Engineer: A binder that covers a charged, polar surface has to make up for the water it displaces. That is the problem with this DUF2513 domain-containing protein from Liquorilactobacillus, and the binder is a nanobody.

Target sequence: MEVNVECVRDVLKIVADKPFGQYINSDNLGLSNIYSKELIESTVQALYESNLIKVENEYLLNCDLDYSIGELTKEGCALLTSLKDDANFKKIKDSLNHHTSHVTIRALQRLAANYDRHIR

Starting nanobody: EVQLVESGGGLVQPGRSLTLSCAASGFTISGRHGGWYRQAPGKQRELVAAIFGSSTGYADSVKGRFTISRDNAKNSIYLQMNSLRPEDTALYYCAIGKSPGGMSLDNPADLYWGQGTQVTVSS

Here is the predicted structure of the unmutated complex.
């Protein structure tokens, strides 16, 4: 599944900054005027499937699978930490363009880990 | 005390440019949704440009002509309006999300609003 890395960073930031213990629906992230609805939904799905966000599955109207997003996982926090610095983010984006024509969450995680200079 | 102060509106000829500014005080804009809205007389208010972090989006009617930007050090957002047309005539409002990282542009009650600055494009 191809993901937009800017949308990934934006979703992770919104989830991290929401009040703790609250849920936010994927159609209520405030990003629909920046990204298409389809891109937002596929991004949230990819983050959930890769265990970067916690989600309650809700059966919603019209048979559309929708997400009630809770908290970042430990892995989601780690990825956000690498992505939130603009200089690191630019390096990560430039490296993805050199590696594949398709960008997966796994590839993004590997590249983010390689550029992370944190003392662990 | 929260305040948004818009400036930069005015009367211009078609094809000219204007830059709108929105200076925020009483809170920091970092990490919040931002946007520029406009409302022509008798019309519904419409979002023309949105910004979150470095990511931007535009209404189709202004793509390629308008550019939204943000300066966290000046606690301000801007709208560069190029190639102005008579149909761009409206009262332009700045809006900023009340919560960092929360939804803001889907519910007017979740936004801080400026008073608006008039842009008039007429020959």
């Amino acid at each position: 599944m191809e993901v937009n890395v800017e949308c990934v960073r934006d979703v992770l930031k919104i989830v991290a900054d929401k009040p703790f213990g609250q849920y936010i629906n994927s159609d209520n992230l405030g990003l629909s005027n920046i990204y298409s609805k389809e891109l937002i939904e596929s991004t949230v799905q990819a983050l959930y499937e890769s265990n970067l966000i916690k989600v309650e599955n809700e059966y919603l109207l019209n048979c559309d699978l929708d997400y009630s997003i809770g908290e970042l996982t430990k892995e989601g926090c780690a990825l956000l930490t690498s992505l939130k610095d603009d200089a690191n983010f630019k390096k990560i984006k430039d490296s993805l363009n050199h590696h594949t024509s398709h960008v997966t969450i796994r590839a993004l995680q590997r590249l983010a880990a390689n550029y992370d200079r944190h003392i662990r | 005390e929260v305040q948004l102060v818009e400036s930069g509106g005015g009367l211009v000829q078609p094809g000219r440019s204007l830059t709108l500014s929105c200076a925020a005080s009483g809170f920091t804009i970092s990490g919040r949704h931002g946007g520029w809205y406009r409302q022509a007389p008798g019309k519904q208010r419409e979002l023309v440009a949105a910004i979150f972090g470095s990511s931007t989006g535009y209404a189709d009617s202004v793509k390629g002509r308008f550019t939204i930007s943000r300066d966290n050090a000046k606690n301000s957002i801007y709208l560069q309006m190029n190639s102005l047309r008579p149909e761009d005539t409206a009262l332009y409002y700045c809006a900023i999300g009340k919560s960092p990282g929360g939804m803001s542009l889907d519910n007017p009650a979740d936004l801080y609003w400026g008073q608006g600055t008039q842009v008039t494009v007429s020959s």

Analyst: Every structure and binding outcome here is predicted rather than measured. Numbering runs sequentially along each chain, not by an antibody scheme. The starting nanobody, our first working design, has no reliable placement on the target.

Engineer: True or false: arginine in place of both Phe52 in CDR2 and Asp106 in CDR3 loosens binding.

Analyst: True, predicted binding is weaker. Neither design has a dependable pose, so contacts cannot say why, or which substitution matters.

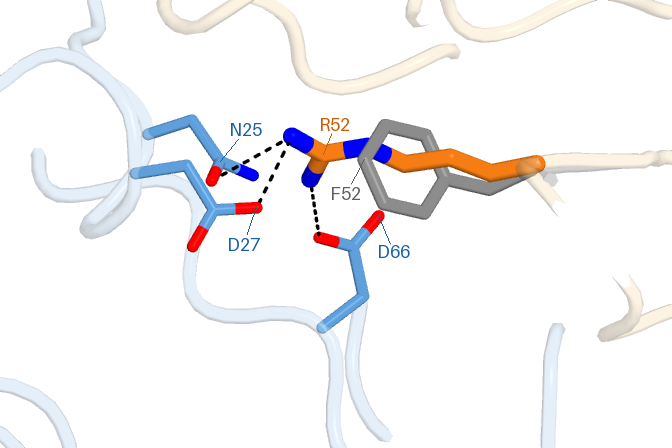
Arginine (orange) in place of Phe52 (gray), with target Asn25, Asp27 and Asp66 (blue), the old binder overlaid on the new pose. Here and below, any dashes link polar atoms that lie close in one sampled model; some don't hold up in repeat predictions, and the text doesn't count them.

Engineer: Tighter or looser with tyrosine in place of Ile51 in CDR2?

Analyst: Looser, by prediction. The placement stays uncertain, leaving no contacts to interpret.

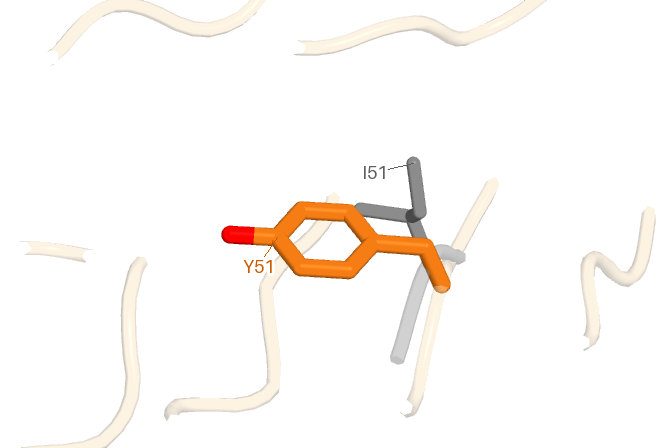
Tyrosine in place of Ile51, the old binder overlaid on the new pose, with no target residue near enough to draw.

Engineer: Does leucine in place of Phe52 improve the fit?

Analyst: No, modelled binding worsens. Leucine and arginine both remove an aromatic ring, which may be useful here, but there is no trustworthy pose to confirm that.

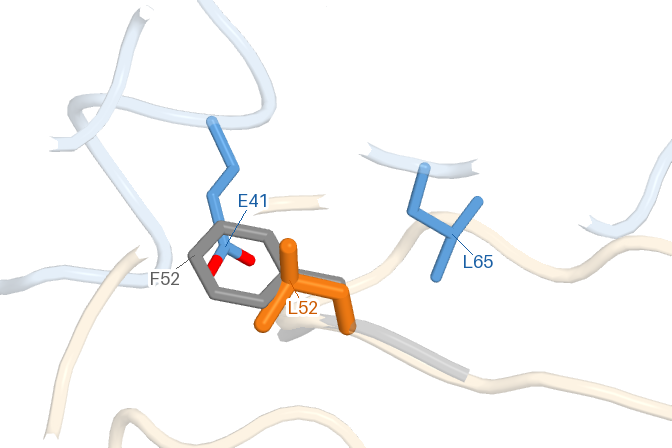
Leucine in place of Phe52, with target Glu41 and Leu65, the old binder overlaid on the new pose.

Engineer: Should tyrosine in place of His33 in CDR1, with alanine in place of Gly101 in CDR3, go into affinity maturation?

Analyst: No, the pair is predicted to undermine binding. The nanobody still finds no settled position, so the cause is unclear.

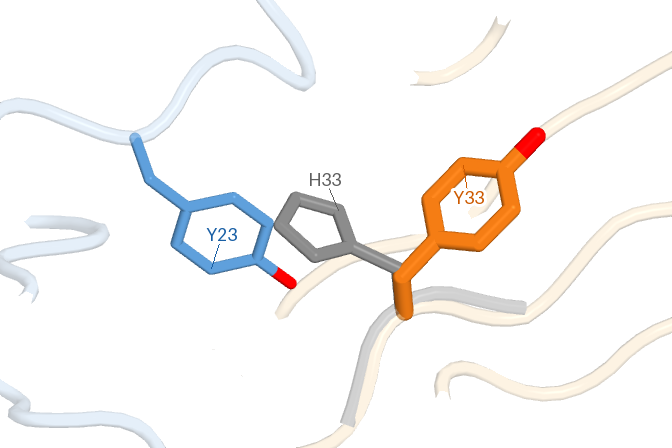
Tyrosine in place of His33, with target Tyr23, the old binder overlaid on the new pose.

Engineer: Would tyrosine in place of Gly101 be worth keeping?

Analyst: Yes, predicted binding improves greatly, and this becomes the working design. A credible pose emerges, with Tyr101 lying against target Asp17, Lys18 and Pro19, where a helix gives way to a loop. Glycine has no side chain to offer. A broad ring can cover proline and the hydrocarbon part of lysine, which probably anchors CDR3.

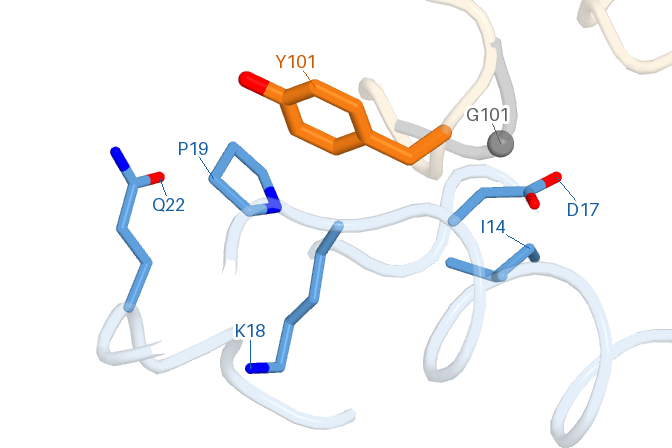
Tyrosine in place of Gly101, with target Asp17, Lys18 and Pro19.

Engineer: Verdict on tryptophan in place of His33?

Analyst: Strongly detrimental in the prediction. His33 rests against target Ile14 and Gly30 and hydrogen-bonds to the backbone of Leu29 and Gly30. With tryptophan the pose becomes unreliable, perhaps because the larger ring cannot reproduce those bonds so close to the target's main chain.

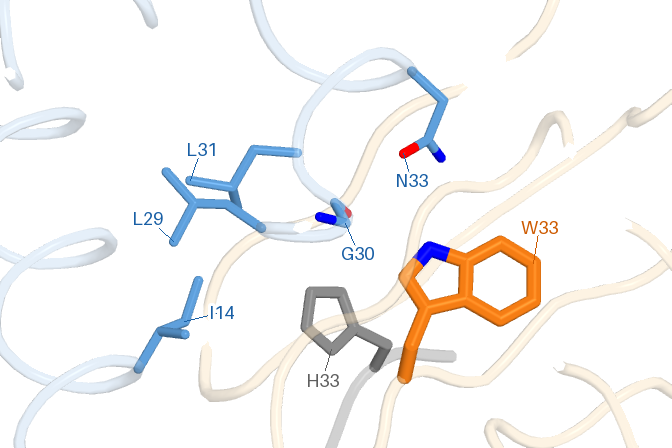
Tryptophan in place of His33, with target Ile14, Leu29 and Gly30.

Engineer: True or false: asparagine in place of Asp106 binds less tightly than the working design.

Analyst: True, as modelled. Both side chains only graze target Ser32 and Asn33. The substitution removes a negative charge, but the contacts do not explain the decline.

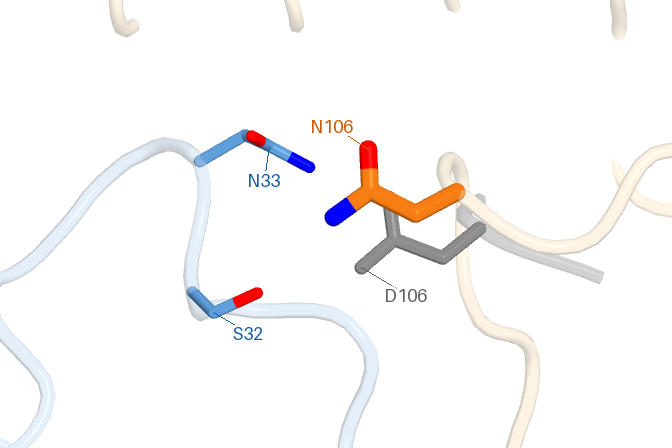
Asparagine in place of Asp106, with target Ser32 and Asn33.

Engineer: Tighter or looser with tyrosine in place of Ser55 in CDR2 and isoleucine in place of Gly102 in CDR3?

Analyst: Much looser, the prediction says. Ser55 hydrogen-bonds to target Asp10 and Tyr35 and sits against Ile34, while the nanobody's Gly102 skims target Ile14, Ile24, Asn28 and Leu29. The variant has no clear placement. Either bulky replacement could crowd the interface.

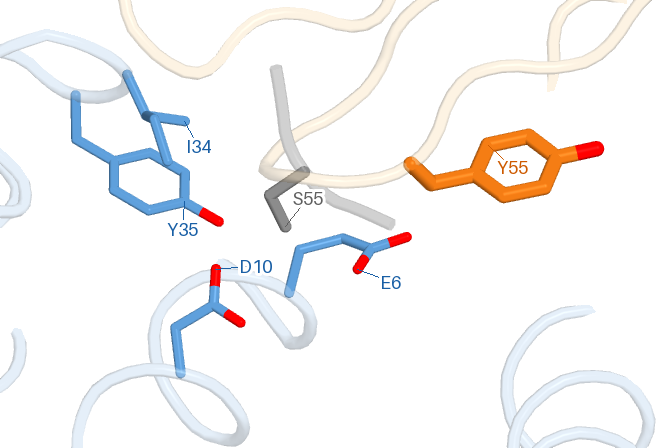
Tyrosine in place of Ser55, with target Asp10, Ile34 and Tyr35.

Engineer: Does histidine in place of Gly57 in CDR2 improve complementarity?

Analyst: No, computed binding worsens sharply. Gly57 only brushes target Asn33 and Ile34, yet histidine leaves the pose uncertain. There may be no room for a ring, or the loop may need glycine's backbone freedom.

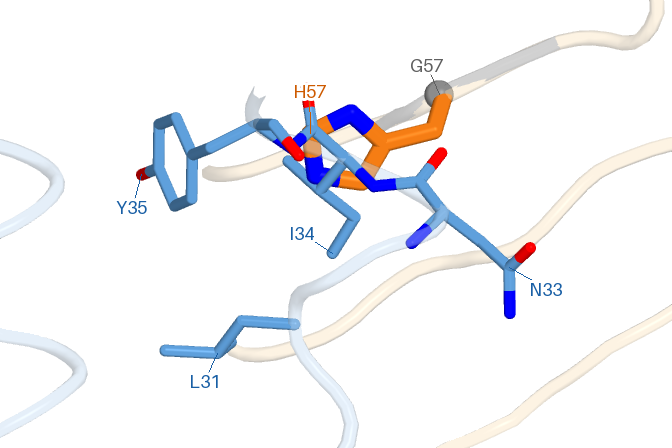
Histidine in place of Gly57, overlaid on the earlier pose, with target Asn33 and Ile34.

Engineer: Should tyrosine in place of His33, with arginine in place of Ser55, go forward?

Analyst: No, they are expected to undermine binding badly. The original residues hydrogen-bond to the target's loop backbone and to its Asp10 and Tyr35, and without them no convincing pose remains. Arginine might seem a natural partner for target Asp10, but a salt bridge also needs space and geometry. Neither substitution can be blamed alone.

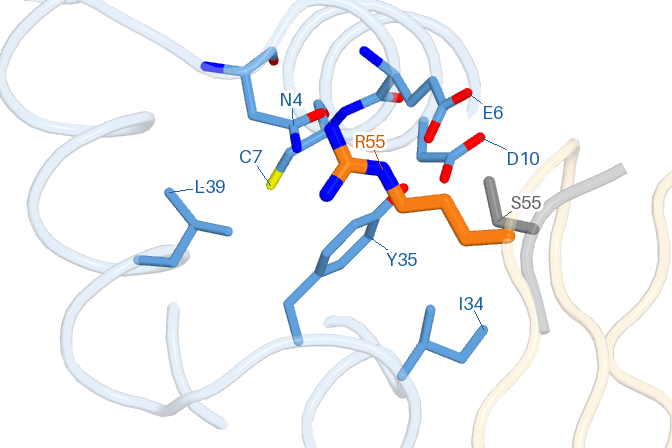
Arginine in place of Ser55, overlaid on the earlier pose, with target Glu6, Asp10 and Tyr35.

Engineer: Would phenylalanine in place of Ile51, with asparagine in place of Pro100 in CDR3, be worth adopting?

Analyst: No, predicted binding declines steeply. Ile51 has only marginal contact with target Ile34, as does Pro100 with target Asp17, so contacts hardly explain why the placement becomes doubtful. A change in loop shape is one possibility.

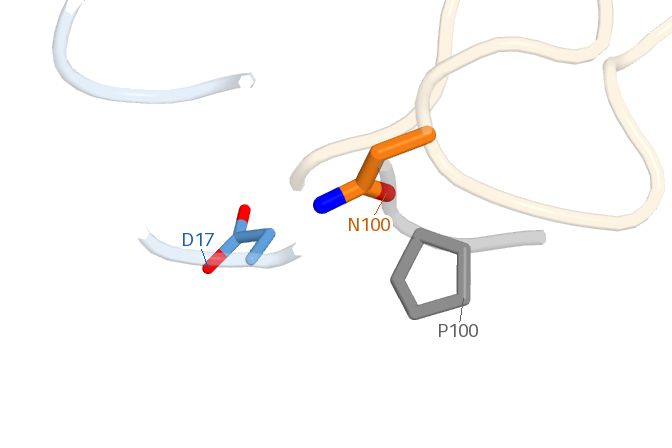
Asparagine in place of Pro100, overlaid on the earlier pose, with target Asp17.

Engineer: Verdict on valine in place of Ser54 in CDR2, with glycine in place of Tyr101?

Analyst: Highly detrimental, as computed, and the pose is unresolved again. Valine lacks the hydroxyl of Ser54, which hydrogen-bonds to target Arg9, and glycine removes the ring from target Asp17, Lys18 and Pro19. Given its earlier effect, losing tyrosine could be enough, so valine's share is unknown.

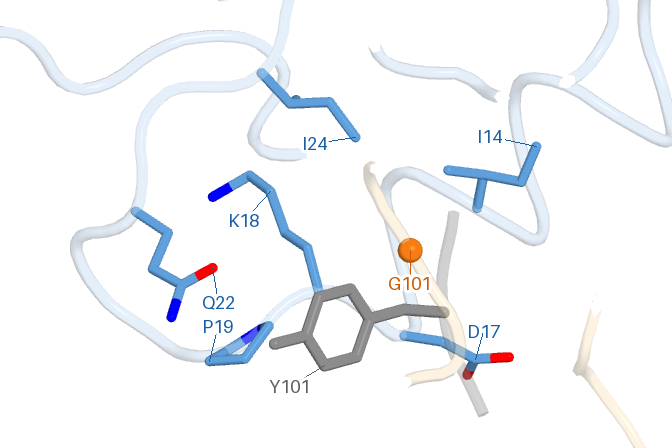
Glycine in place of Tyr101, with target Asp17, Lys18 and Pro19.

Engineer: True or false: serine in place of Gly53 in CDR2, with arginine in place of Pro100, loosens binding.

Analyst: False, predicted binding is tighter, and both join Tyr101 in the working design. Gly53 has no consistent contact, whereas Ser53 hydrogen-bonds to target Arg9 and Lys13. Arg100 lies against target Asp17, which proline scarcely reaches, and their opposite charges may help. Elsewhere, the nanobody's Met103 gains backbone-to-backbone hydrogen bonds with target Asn28 and Gly30, and its Leu105 settles against target Asn33. The credit belongs to the pair.

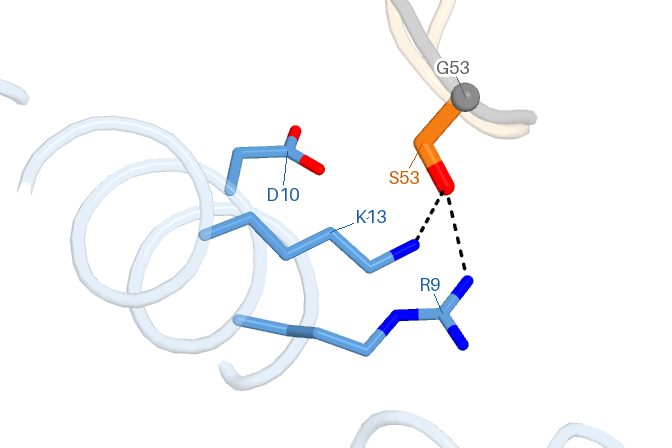
Serine in place of Gly53, with target Arg9, Asp10 and Lys13.

Engineer: Tighter or looser with serine in place of Met103 in CDR3?

Analyst: Neither, really, in the prediction, so methionine stays. Both backbone bonds disappear, leaving serine in faint contact with target Leu29 and Gly30. Target Asn33 loses its packing with the nanobody's Leu105 but gains a hydrogen bond with its Asp106, which may compensate.

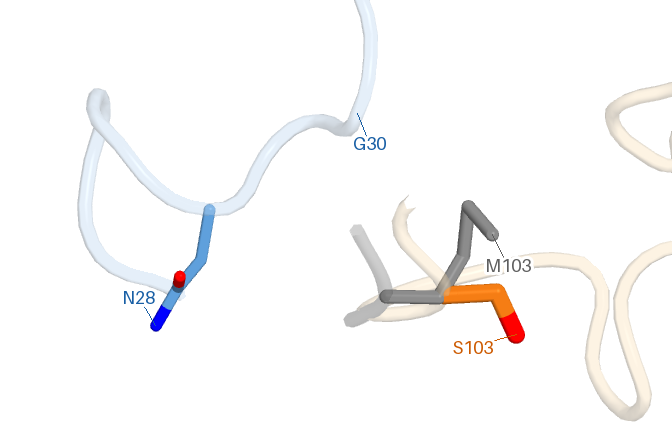
Serine in place of Met103, with target Asn28 and Gly30.

Engineer: Does tryptophan in place of Met103 improve the fit?

Analyst: No, modelled binding worsens. The backbone bond to target Gly30 survives, while the one to Asn28 goes. Serine loses both without a clear penalty, so that loss is an incomplete explanation. Tryptophan's bulk may be awkward here, and no new bond offsets it.

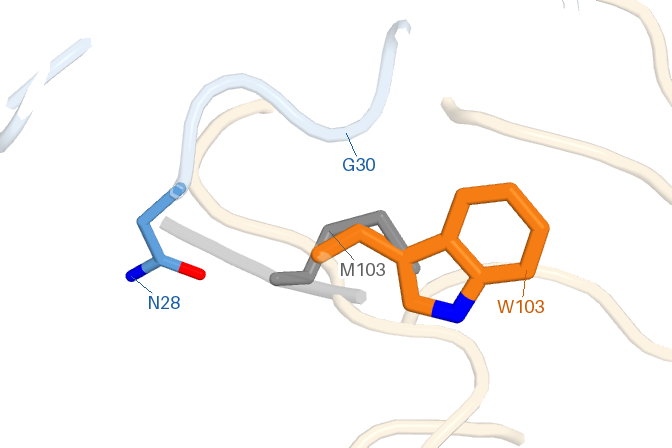
Tryptophan in place of Met103, with target Asn28 and Gly30.

Engineer: Should alanine in place of Thr56 in CDR2, with serine in place of Gly102, go into affinity maturation?

Analyst: No, together they weaken predicted binding. Position 56 grazes target Ile34 either way, and position 102 adds target Leu29 to its light contacts with Ile24 and Asn28. The losses lie elsewhere: the nanobody's Ser55 and Leu105 stop packing against target Ile34 and Asn33, respectively, and Met103 loses its backbone bond to target Asn28. That suggests the loops shift, though either substitution could be responsible.

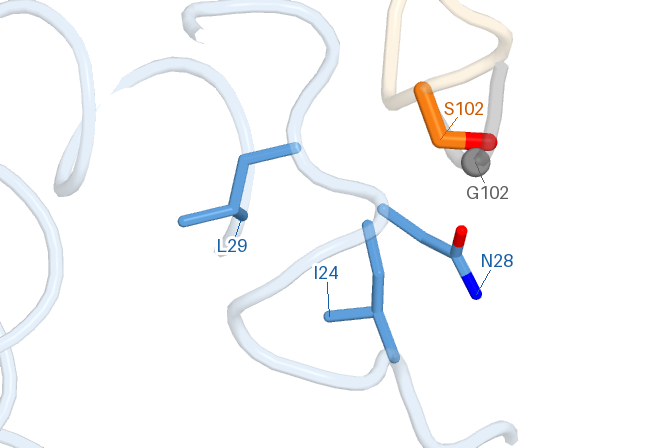
Serine in place of Gly102, with target Ile24, Asn28 and Leu29.

Engineer: Would threonine in place of His33, with tyrosine in place of Arg100, be worth keeping?

Analyst: No, expected binding falls a long way. Threonine loses histidine's bonds to the target backbone and only just reaches Gly30, probably because it is shorter. Uncharged tyrosine makes little contact with target Asp17, where arginine sits snugly. The nanobody's Met103 also loses both backbone bonds. The two substitutions' effects cannot be separated.

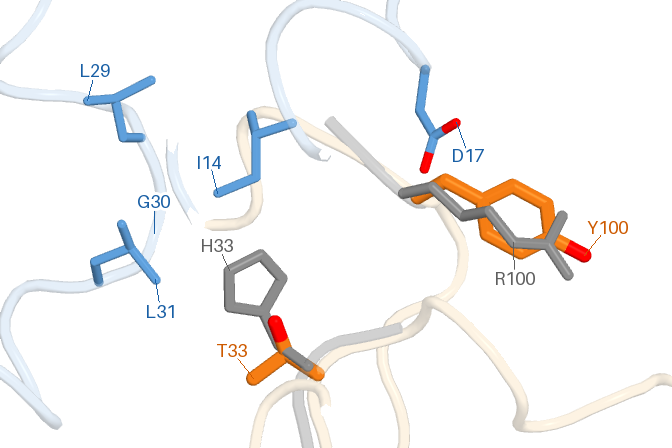
Threonine in place of His33 and tyrosine in place of Arg100, with target Asp17, Leu29 and Gly30.

Engineer: Which design is best overall?

Analyst: The one carrying serine in place of Gly53, arginine in place of Pro100 and tyrosine in place of Gly101. Its predicted binding is far better than the starting nanobody's, although confidence in the interface is only moderate.

Final sequence: EVQLVESGGGLVQPGRSLTLSCAASGFTISGRHGGWYRQAPGKQRELVAAIFSSSTGYADSVKGRFTISRDNAKNSIYLQMNSLRPEDTALYYCAIGKSRYGMSLDNPADLYWGQGTQVTVSS

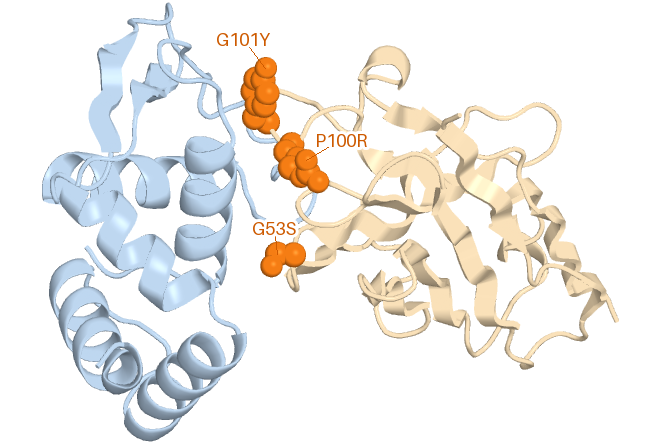
The final complex, with the target pale blue, the nanobody pale orange and side chains that differ from the start as orange spheres.

Engineer: What does this target want from a binder?

Analyst: The predictions favor tyrosine at nanobody position 101, against target Lys18 and Pro19, the one gain traced to a single substitution. They also favor histidine at 33, bonding to the backbone of target Leu29 and Gly30.

In CDR2, they favor an aromatic ring followed by small polar side chains. Phe52 covers target Asp10, Lys13, Ile14 and Leu31, while serines at 53, 54 and 55 share hydrogen bonds to target Arg9, Asp10, Lys13 and Tyr35. Arg100, favored together with Ser53, meets target Asp17. Leu105 and framework Leu47 rest against target Asn33. The nanobody's Met103 bonds through its backbone, and serine there does about as well.

The predictions argue against tryptophan at 33 or 103, leucine at 52, aromatic rings at 51, histidine at 57 and asparagine at 106. Enlarging Ser55 or Gly102 also looks risky, though that evidence comes only from paired substitutions. Light contact with this target does not mean a position is free to change.